# Design review of a nanobody against a Dehalococcoidia rhodanese-like protein

The starting design is a 120-residue nanobody that sits mainly on one helix of its target, a rhodanese-like domain-containing protein from Dehalococcoidia. All structures and effects on binding described here are a prediction model's estimates, plausible but unmeasured.

Target sequence: MDNYDIPKITSKELKEALDAGKEFVIIDNRPPAQYREEHIPGAINIHLNTTGDPFERQLTFMSLPADKPVVVYCDCSDESGSLQMASEIRNYRYEIKDVSALILGISQWKGLGYPVAQSES

Starting nanobody: QVQLQESGGGLVQAGGSLRLSCAASGRFSGLKIVAWFRQTPGKEREFVAAILRSDDSTLYADSVKGRLTISRGNAKNTVSLQMNVLKPDDTAVYYCAALLMNPGMVKNYWGQGTQVTVSS

Folding the sequences together gives this model.
Amino acid sequence: MDNYDIPKITSKELKEALDAGKEFVIIDNRPPAQYREEHIPGAINIHLNTTGDPFERQLTFMSLPADKPVVVYCDCSDESGSLQMASEIRNYRYEIKDVSALILGISQWKGLGYPVAQSES
Amino acid sequence: QVQLQESGGGLVQAGGSLRLSCAASGRFSGLKIVAWFRQTPGKEREFVAAILRSDDSTLYADSVKGRLTISRGNAKNTVSLQMNVLKPDDTAVYYCAALLMNPGMVKNYWGQGTQVTVSS
């Protein structure tokens, strides 16, 4: 339960904004193996263990830049994981004006034929 | 993998000043943020201040704004917390924390803490 007032955006909207030169913090909420195999170009991987140090979540979200919109994605069909993380980011970083979840995550991105990147690390 | 060592704690009179330092050693790939937390007996550890690696921007808990200043230290891989106008309520063990974020690893590292005692 939370107060989900987080807007959702489509992969088309994100791609068009990126092509127009707008910068985003793009967060891939999926497990690291999935991120390494393929991710939206420029995305950073934030997959937080709920059983770890409770202050890791706080510091992770505090480390985000304040001057860029944030988009969170996962591969969940109802965006629940990305909406929850986006809501947490809003709670820790009220000054970040635009925090949103990507509709259908990386699946919609790939389904539209948009390019993906890989990580070797 | 990263070791953090705090220094600069001690006993100080109310209204006085202390400067804490956090020195980091080991491998820092992916270092995103260094922070200070503090803890009094019987209470949970609480956030004090943080400095972001990317642009040196800073964040402060409301209870310390205007009195405490976090900055990069002069020595390589150090962070300082300048503490002014200290109050007895500032008495605590102060811990340095560093968050590293790499693909597949988000990990927070802690120092062992340094005691700050503010006498009335």

Numbering is sequential along each chain and follows no antibody scheme. The target helix presents Phe55, Leu59 and Met62, a hydrophobic patch covered by the binder's framework residues Phe37, Arg45, Phe47 and Trp110, with Ile33 of CDR1 and Leu59 of CDR2. From CDR3, Leu99 lies on the same helix and Met101 reaches target Ile46 on a strand. Binder Asn108 and Trp110 both hydrogen-bond to target Asp53. Each step is compared with the working design, the best one up to that point.

Step 1. Arginine in place of Ile33 in CDR1, with isoleucine in place of Val106 in CDR3, is strongly disfavored by the calculation. Ile33 rests on target Leu59, Met62 and Ser63, whereas Val106 only grazes the target. The variant has no reliable pose. A charge on the hydrophobic patch is a plausible cause, but the two mutations are not separated.

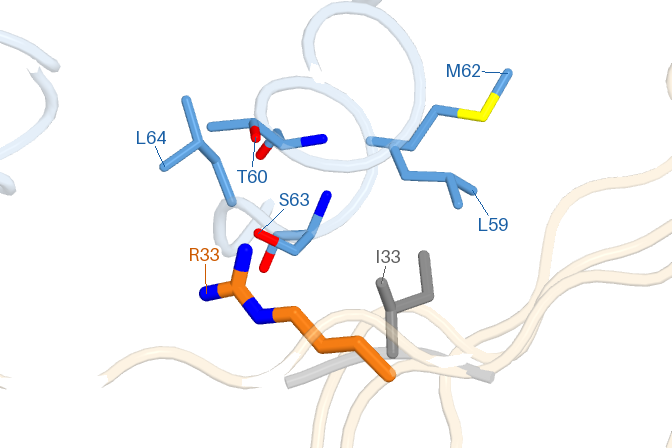
Arginine in place of Ile33, overlaid on the earlier pose, with the old side chain gray, the new one orange and target residues including Leu59, Met62 and Ser63 blue. Dashes in these pictures mark polar contacts in a single prediction; the text counts only contacts that most of the models share.

Step 2. Tryptophan in place of Leu52 in CDR2 is strongly disfavored. The leucine touches target Ser63 at the end of the helix, and with tryptophan the model cannot place the binder with confidence. The double ring may be too bulky here.

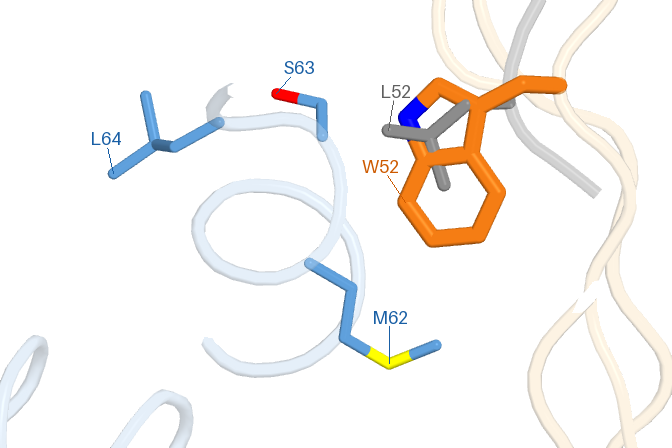
Tryptophan in place of Leu52, beside target Met62, Ser63 and Leu64.

Step 3. Valine goes in place of binder Leu59 and tyrosine in place of Leu99, and the calculation strongly disfavors the pair. The first leucine contacts target Met62, and the second target Glu56, Leu59 and Thr60. Both changes alter packing on the helix, but no dependable pose shows which matters.

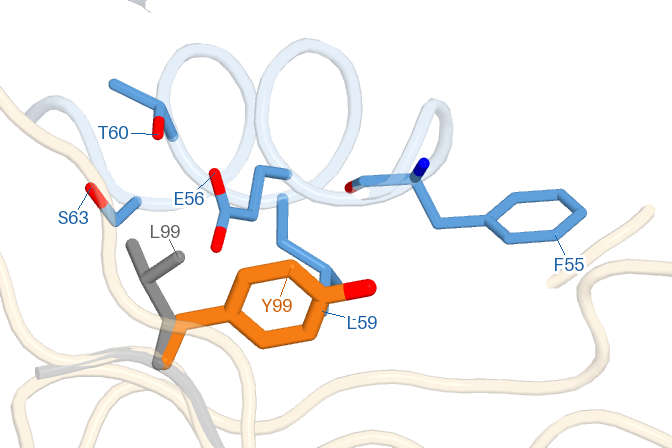
Tyrosine in place of Leu99, overlaid on the earlier pose near target Glu56, Leu59 and Thr60.

Step 4. Lysine in place of binder Leu59, with methionine in place of Pro103 in CDR3, is favored, and both enter the working design. The lysine keeps the contact with target Met62 and forms a salt bridge to target Glu95, although it lies near the like charge of target Arg93. Where proline hardly reaches the target, methionine lies against its Arg36 and Glu120. Either mutation could supply the gain.

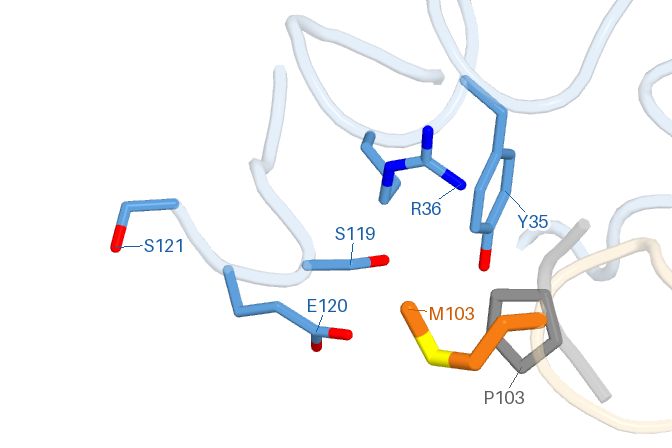
Methionine in place of Pro103, near target Tyr35, Arg36, Ser119 and Glu120.

Step 5. Phenylalanine in place of Ala97 and tyrosine in place of Met103, both in CDR3, are together strongly disfavored. The phenylalanine meets target Leu59 more fully than alanine does, but the tyrosine gives up target Arg36 and Glu120. The pose shifts, bringing new contacts for binder Met101 and Met105 while binder Arg45 leaves target Phe55 and Leu99 leaves target Glu56. Added bulk may be displacing the binder along the helix.

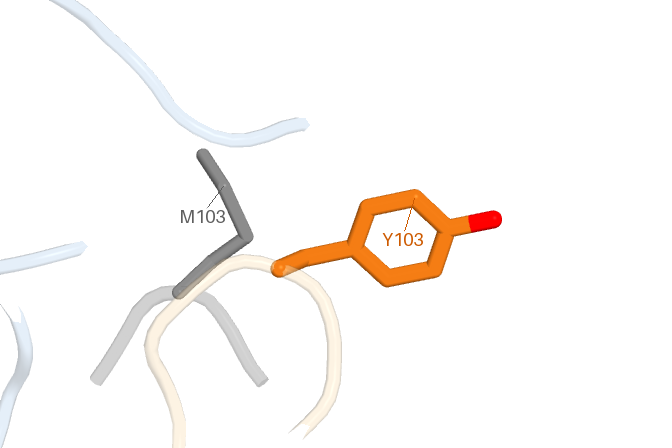
Tyrosine in place of Met103, with the old binder superimposed on the new pose.

Step 6. With methionine in place of Ala35 in CDR1 and arginine in place of Leu99, the design is strongly disfavored by the calculation. Both original residues touch target Leu59, and no trustworthy pose remains. Crowding or a buried charge around that leucine could be responsible.

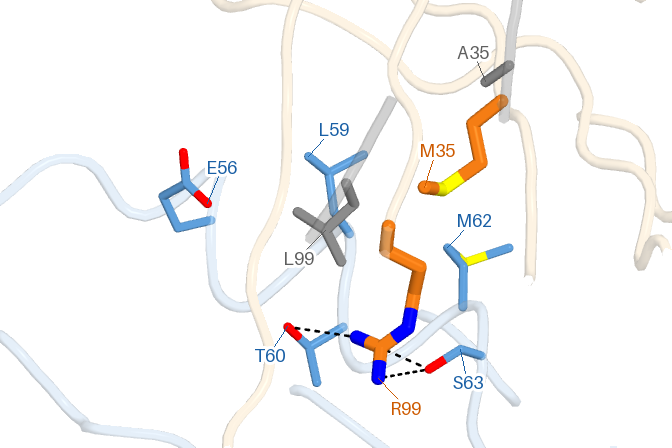
Methionine in place of Ala35 and arginine in place of Leu99, near target Glu56, Leu59 and Thr60.

Step 7. Leucine in place of Asn108 in CDR3 is neither favored nor disfavored, so asparagine stays. Leucine retains the packing and backbone hydrogen bond to target Glu56 and adds contact with target Phe55. Elsewhere, gains at target Ile44 and Tyr35 appear to balance losses at target Ile46, Leu48 and Ser63.

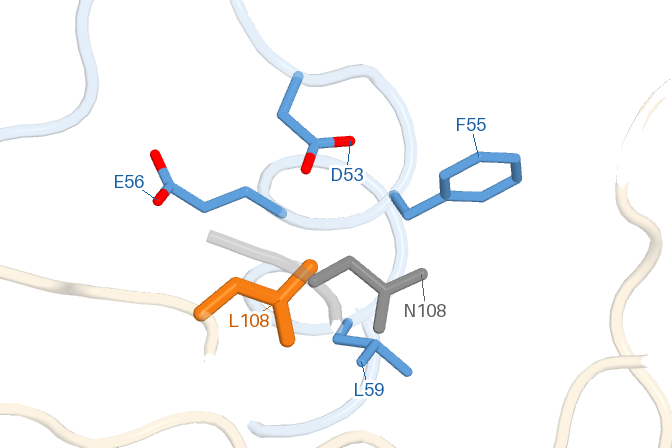
Leucine in place of Asn108, beside target Asp53, Phe55 and Glu56.

Step 8. Glutamate in place of Met103 leaves the calculation about indifferent and is not kept. The glutamate only brushes target Arg36 and Glu120, against which methionine lies closely. That packing therefore seems to contribute little.

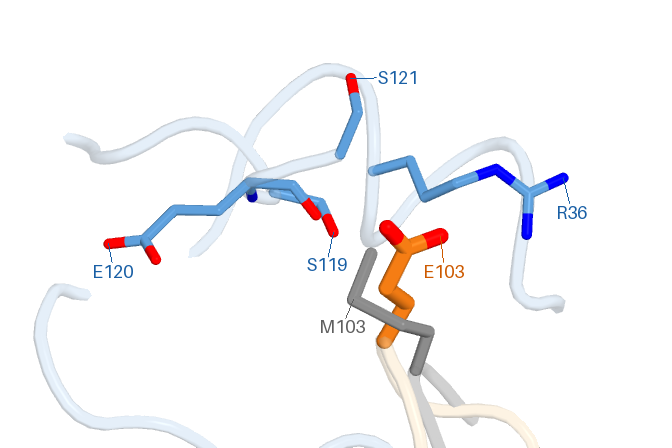
Glutamate in place of Met103, near target Arg36 and Glu120.

Step 9. Tyrosine in place of Leu99, this time alone, is strongly disfavored. Leucine fits against target Glu56, Leu59 and Thr60, while the tyrosine variant finds no convincing placement. The site probably suits a compact aliphatic side chain better than a long, rigid ring.

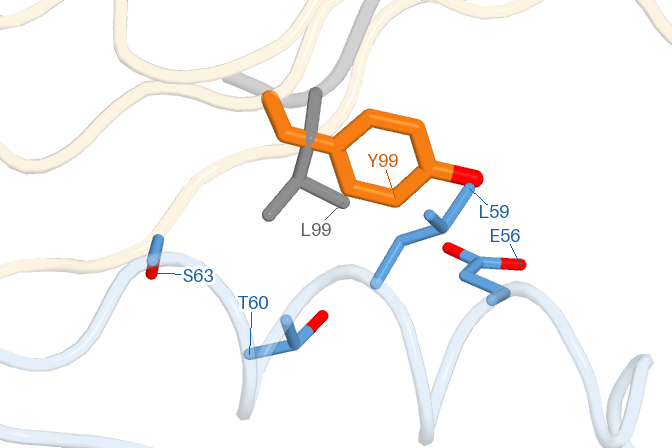
Tyrosine in place of Leu99, with target Glu56, Leu59, Thr60 and Ser63.

Step 10. Glutamate in place of Met105 in CDR3 is favored by the calculation and joins the working design. The methionine has no consistent partner, whereas glutamate lies against target Tyr35 and Arg36 and forms a salt bridge with the arginine. That charge pairing is the likely benefit. Binder Met101 also moves from target Ile46 to Ile44, and binder Val106 loses target Leu48.

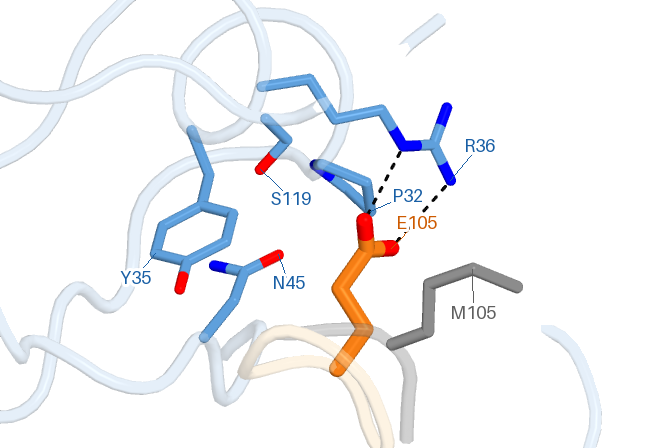
Glutamate in place of Met105 near target Tyr35 and Arg36, with the old binder superimposed on the new pose.

Step 11. Leucine in place of Asn108, now alongside Glu105, is strongly disfavored. In this working design the asparagine hydrogen-bonds to target Asp53, a bond it lacks at step 7. Leucine gains target Phe55 but loses that bond and the backbone bond to target Glu56, while binder Glu105 loses its packing against target Tyr35 and Arg36. The mutation's cost apparently depends on how the rest of the loop sits.

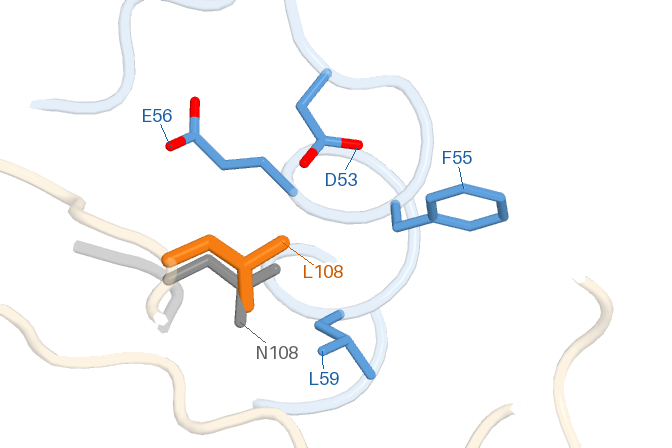
Leucine in place of Asn108, with target Asp53, Phe55, Glu56 and Leu59.

Step 12. Tyrosine goes in place of Leu99 in the design carrying Glu105, and the calculation strongly disfavors it. The ring touches target Glu56 and Leu59 but misses Thr60. Binder Asn108 trades its bond to target Asp53 and its backbone bond to target Glu56 for a different hydrogen bond to Glu56, suggesting that the ring disturbs the neighboring polar contacts.

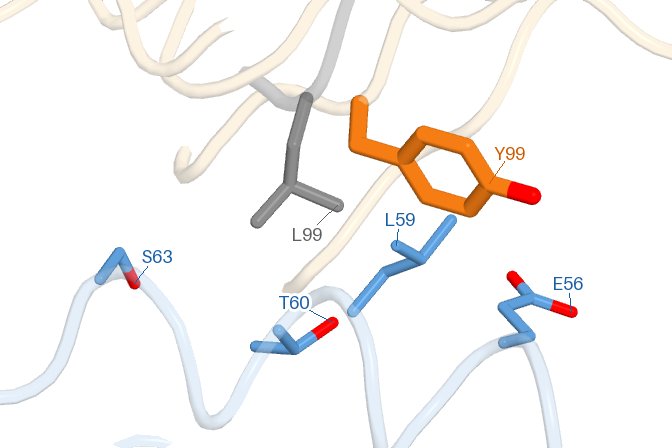
Tyrosine in place of Leu99, beside target Glu56, Leu59 and Thr60.

Step 13. Asparagine in place of Ser57 in CDR2, with leucine in place of Met101 in CDR3, is disfavored. Neither residue at position 57 makes a lasting contact, and leucine scarcely reaches target Ile44, on which methionine rests. Binder Val106 gains contacts with target Asn45 and Ile46, but binder Asn108 loses its hydrogen bonds to target Asp53 and Glu56. A rearranged CDR3 may be the cause, though neither mutation is tested alone.

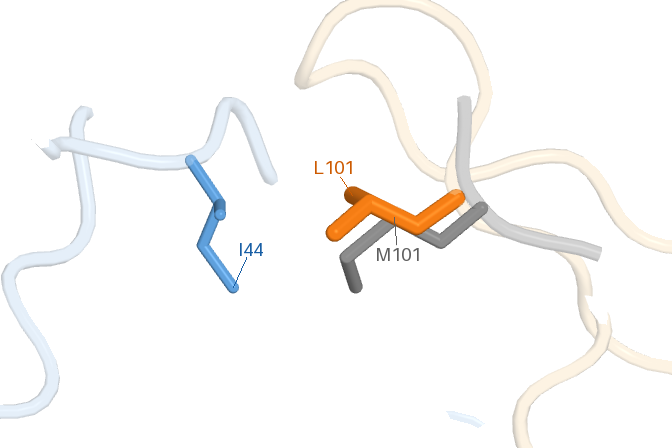
Leucine in place of Met101, near target Ile44.

Step 14. Leucine in place of Ile33 is disfavored by the calculation. It keeps the contacts with target Leu59 and Met62 and adds Ser63, so the contacts do not explain the result.

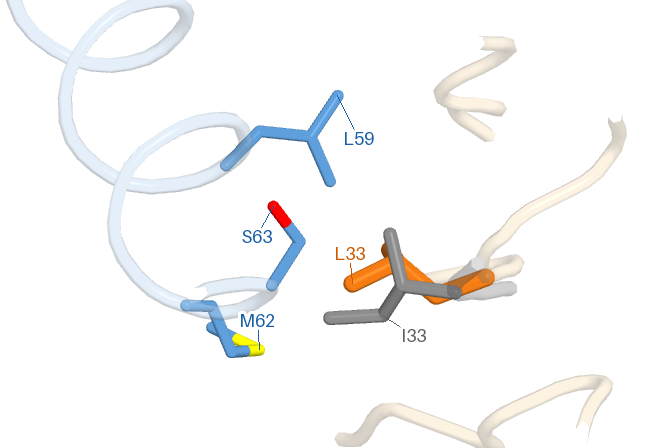
Leucine in place of Ile33, beside target Leu59, Met62 and Ser63.

Step 15. Aspartate in place of Asn108 is strongly disfavored. The asparagine hydrogen-bonds to target Asp53 and, through the backbone, to Glu56, but the variant yields no reliable complex. Aspartate has a similar shape, so the probable causes are the lost amide donor and a negative charge beside two acidic residues.

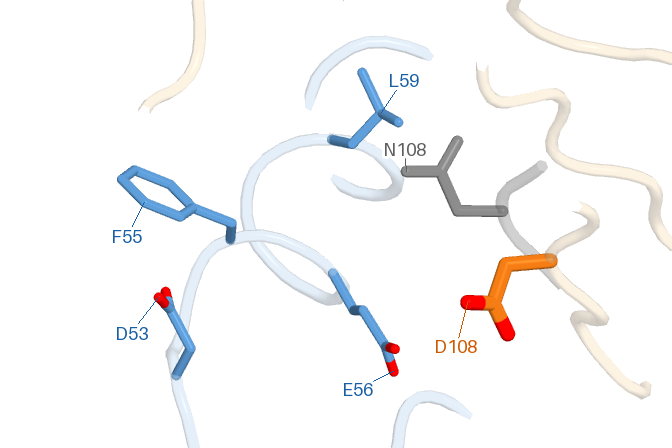
Aspartate in place of Asn108, near target Asp53, Phe55 and Glu56.

Step 16. With phenylalanine in place of Val106, the design is favored by the calculation and becomes the working design. Valine only skims target Asn45, Glu56 and Thr60, while the ring settles against target Ile44, Ile46 and Thr60. It appears to fill a largely hydrophobic space between strand and helix. Binder Ala35 also gains contact with target Leu59.

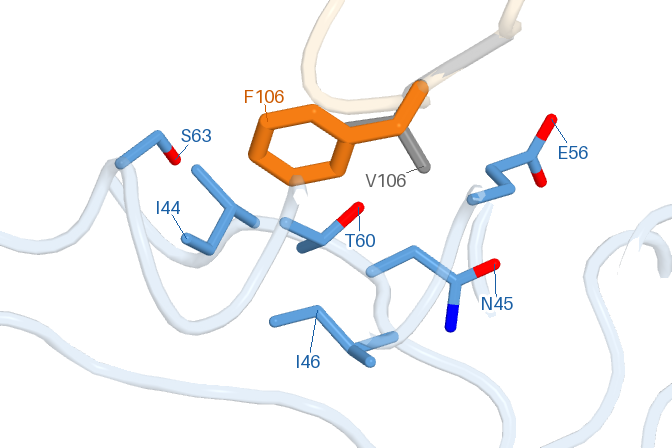
Phenylalanine in place of Val106, among target Ile44, Asn45, Ile46 and Thr60.

Step 17. Leucine in place of Gly104 in CDR3 is strongly disfavored. The glycine makes a backbone-to-backbone hydrogen bond with target Asn45, and with leucine the binder's position becomes uncertain. This close approach may require glycine's flexibility or its lack of a side chain.

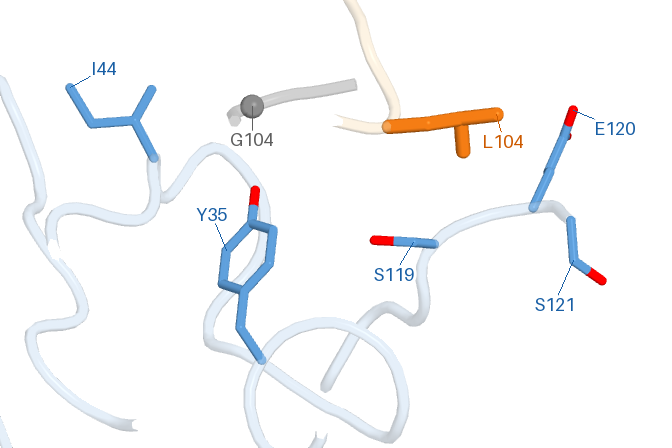
Leucine in place of Gly104, overlaid on the earlier pose near target Tyr35, Ile44 and Ser119.

Step 18. Glutamate in place of Lys59, with lysine in place of Leu99, is strongly disfavored. The glutamate keeps target Met62 and removes the like-charge pairing with target Arg93. The new lysine keeps target Leu59 and Thr60, adding a hydrogen bond to the latter and a salt bridge to target Glu56. However, binder Arg45, Phe47 and Phe106 lose target Phe55, Met62 and Ile44, respectively. The new polar contacts may not repay the lost packing and the cost of partly burying a charge.

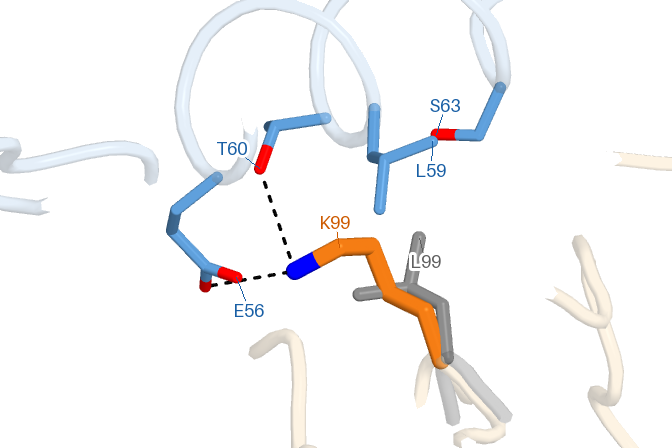
Lysine in place of Leu99, beside target Glu56, Leu59 and Thr60.

The best design overall comes from step 16 and is strongly favored by the calculation over the start. It carries lysine in place of Leu59, methionine in place of Pro103, glutamate in place of Met105 and phenylalanine in place of Val106, and its interface is predicted with confidence.

Final nanobody: QVQLQESGGGLVQAGGSLRLSCAASGRFSGLKIVAWFRQTPGKEREFVAAILRSDDSTKYADSVKGRLTISRGNAKNTVSLQMNVLKPDDTAVYYCAALLMNMGEFKNYWGQGTQVTVSS

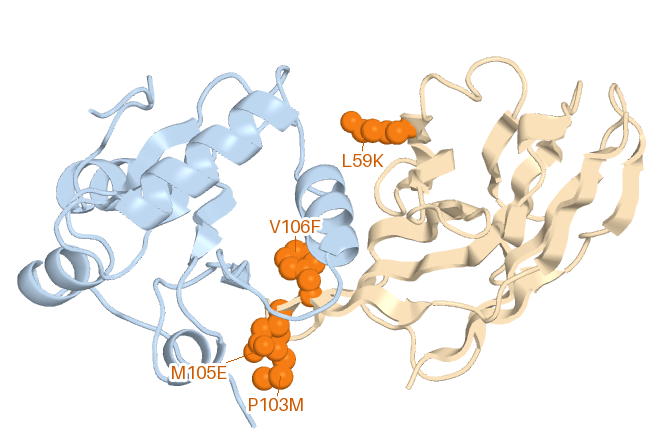
The final complex, with the target pale blue, the binder pale orange and the side chains that differ from the start as orange spheres.

Against this target, the predictions favor close hydrophobic cover of the helix bearing Phe55, Leu59 and Met62. The binder supplies it with Ile33, Ala35 and Leu99, backed by framework Phe37, Arg45, Phe47 and Trp110. Isoleucine is preferred even to leucine at position 33, and every variant that replaces Leu99 is disfavored.

Around that core, the predictions favor an acidic side chain at binder position 105 for target Arg36, an aromatic ring at 106 for target Ile44, Ile46 and Thr60, glycine at 104 against target Asn45, and a neutral amide at 108 beside target Asp53 and Glu56. The case for binder Lys59 and Met103 is less clear: they arrive together, the lysine's salt bridge is absent from the final model, and glutamate does about as well at 103. The changes to avoid, as modelled, are large rings at binder positions 52 and 99, bulk at 104, negative charge at 108 and, on the weaker evidence of paired mutations, positive charge at 33 or 99.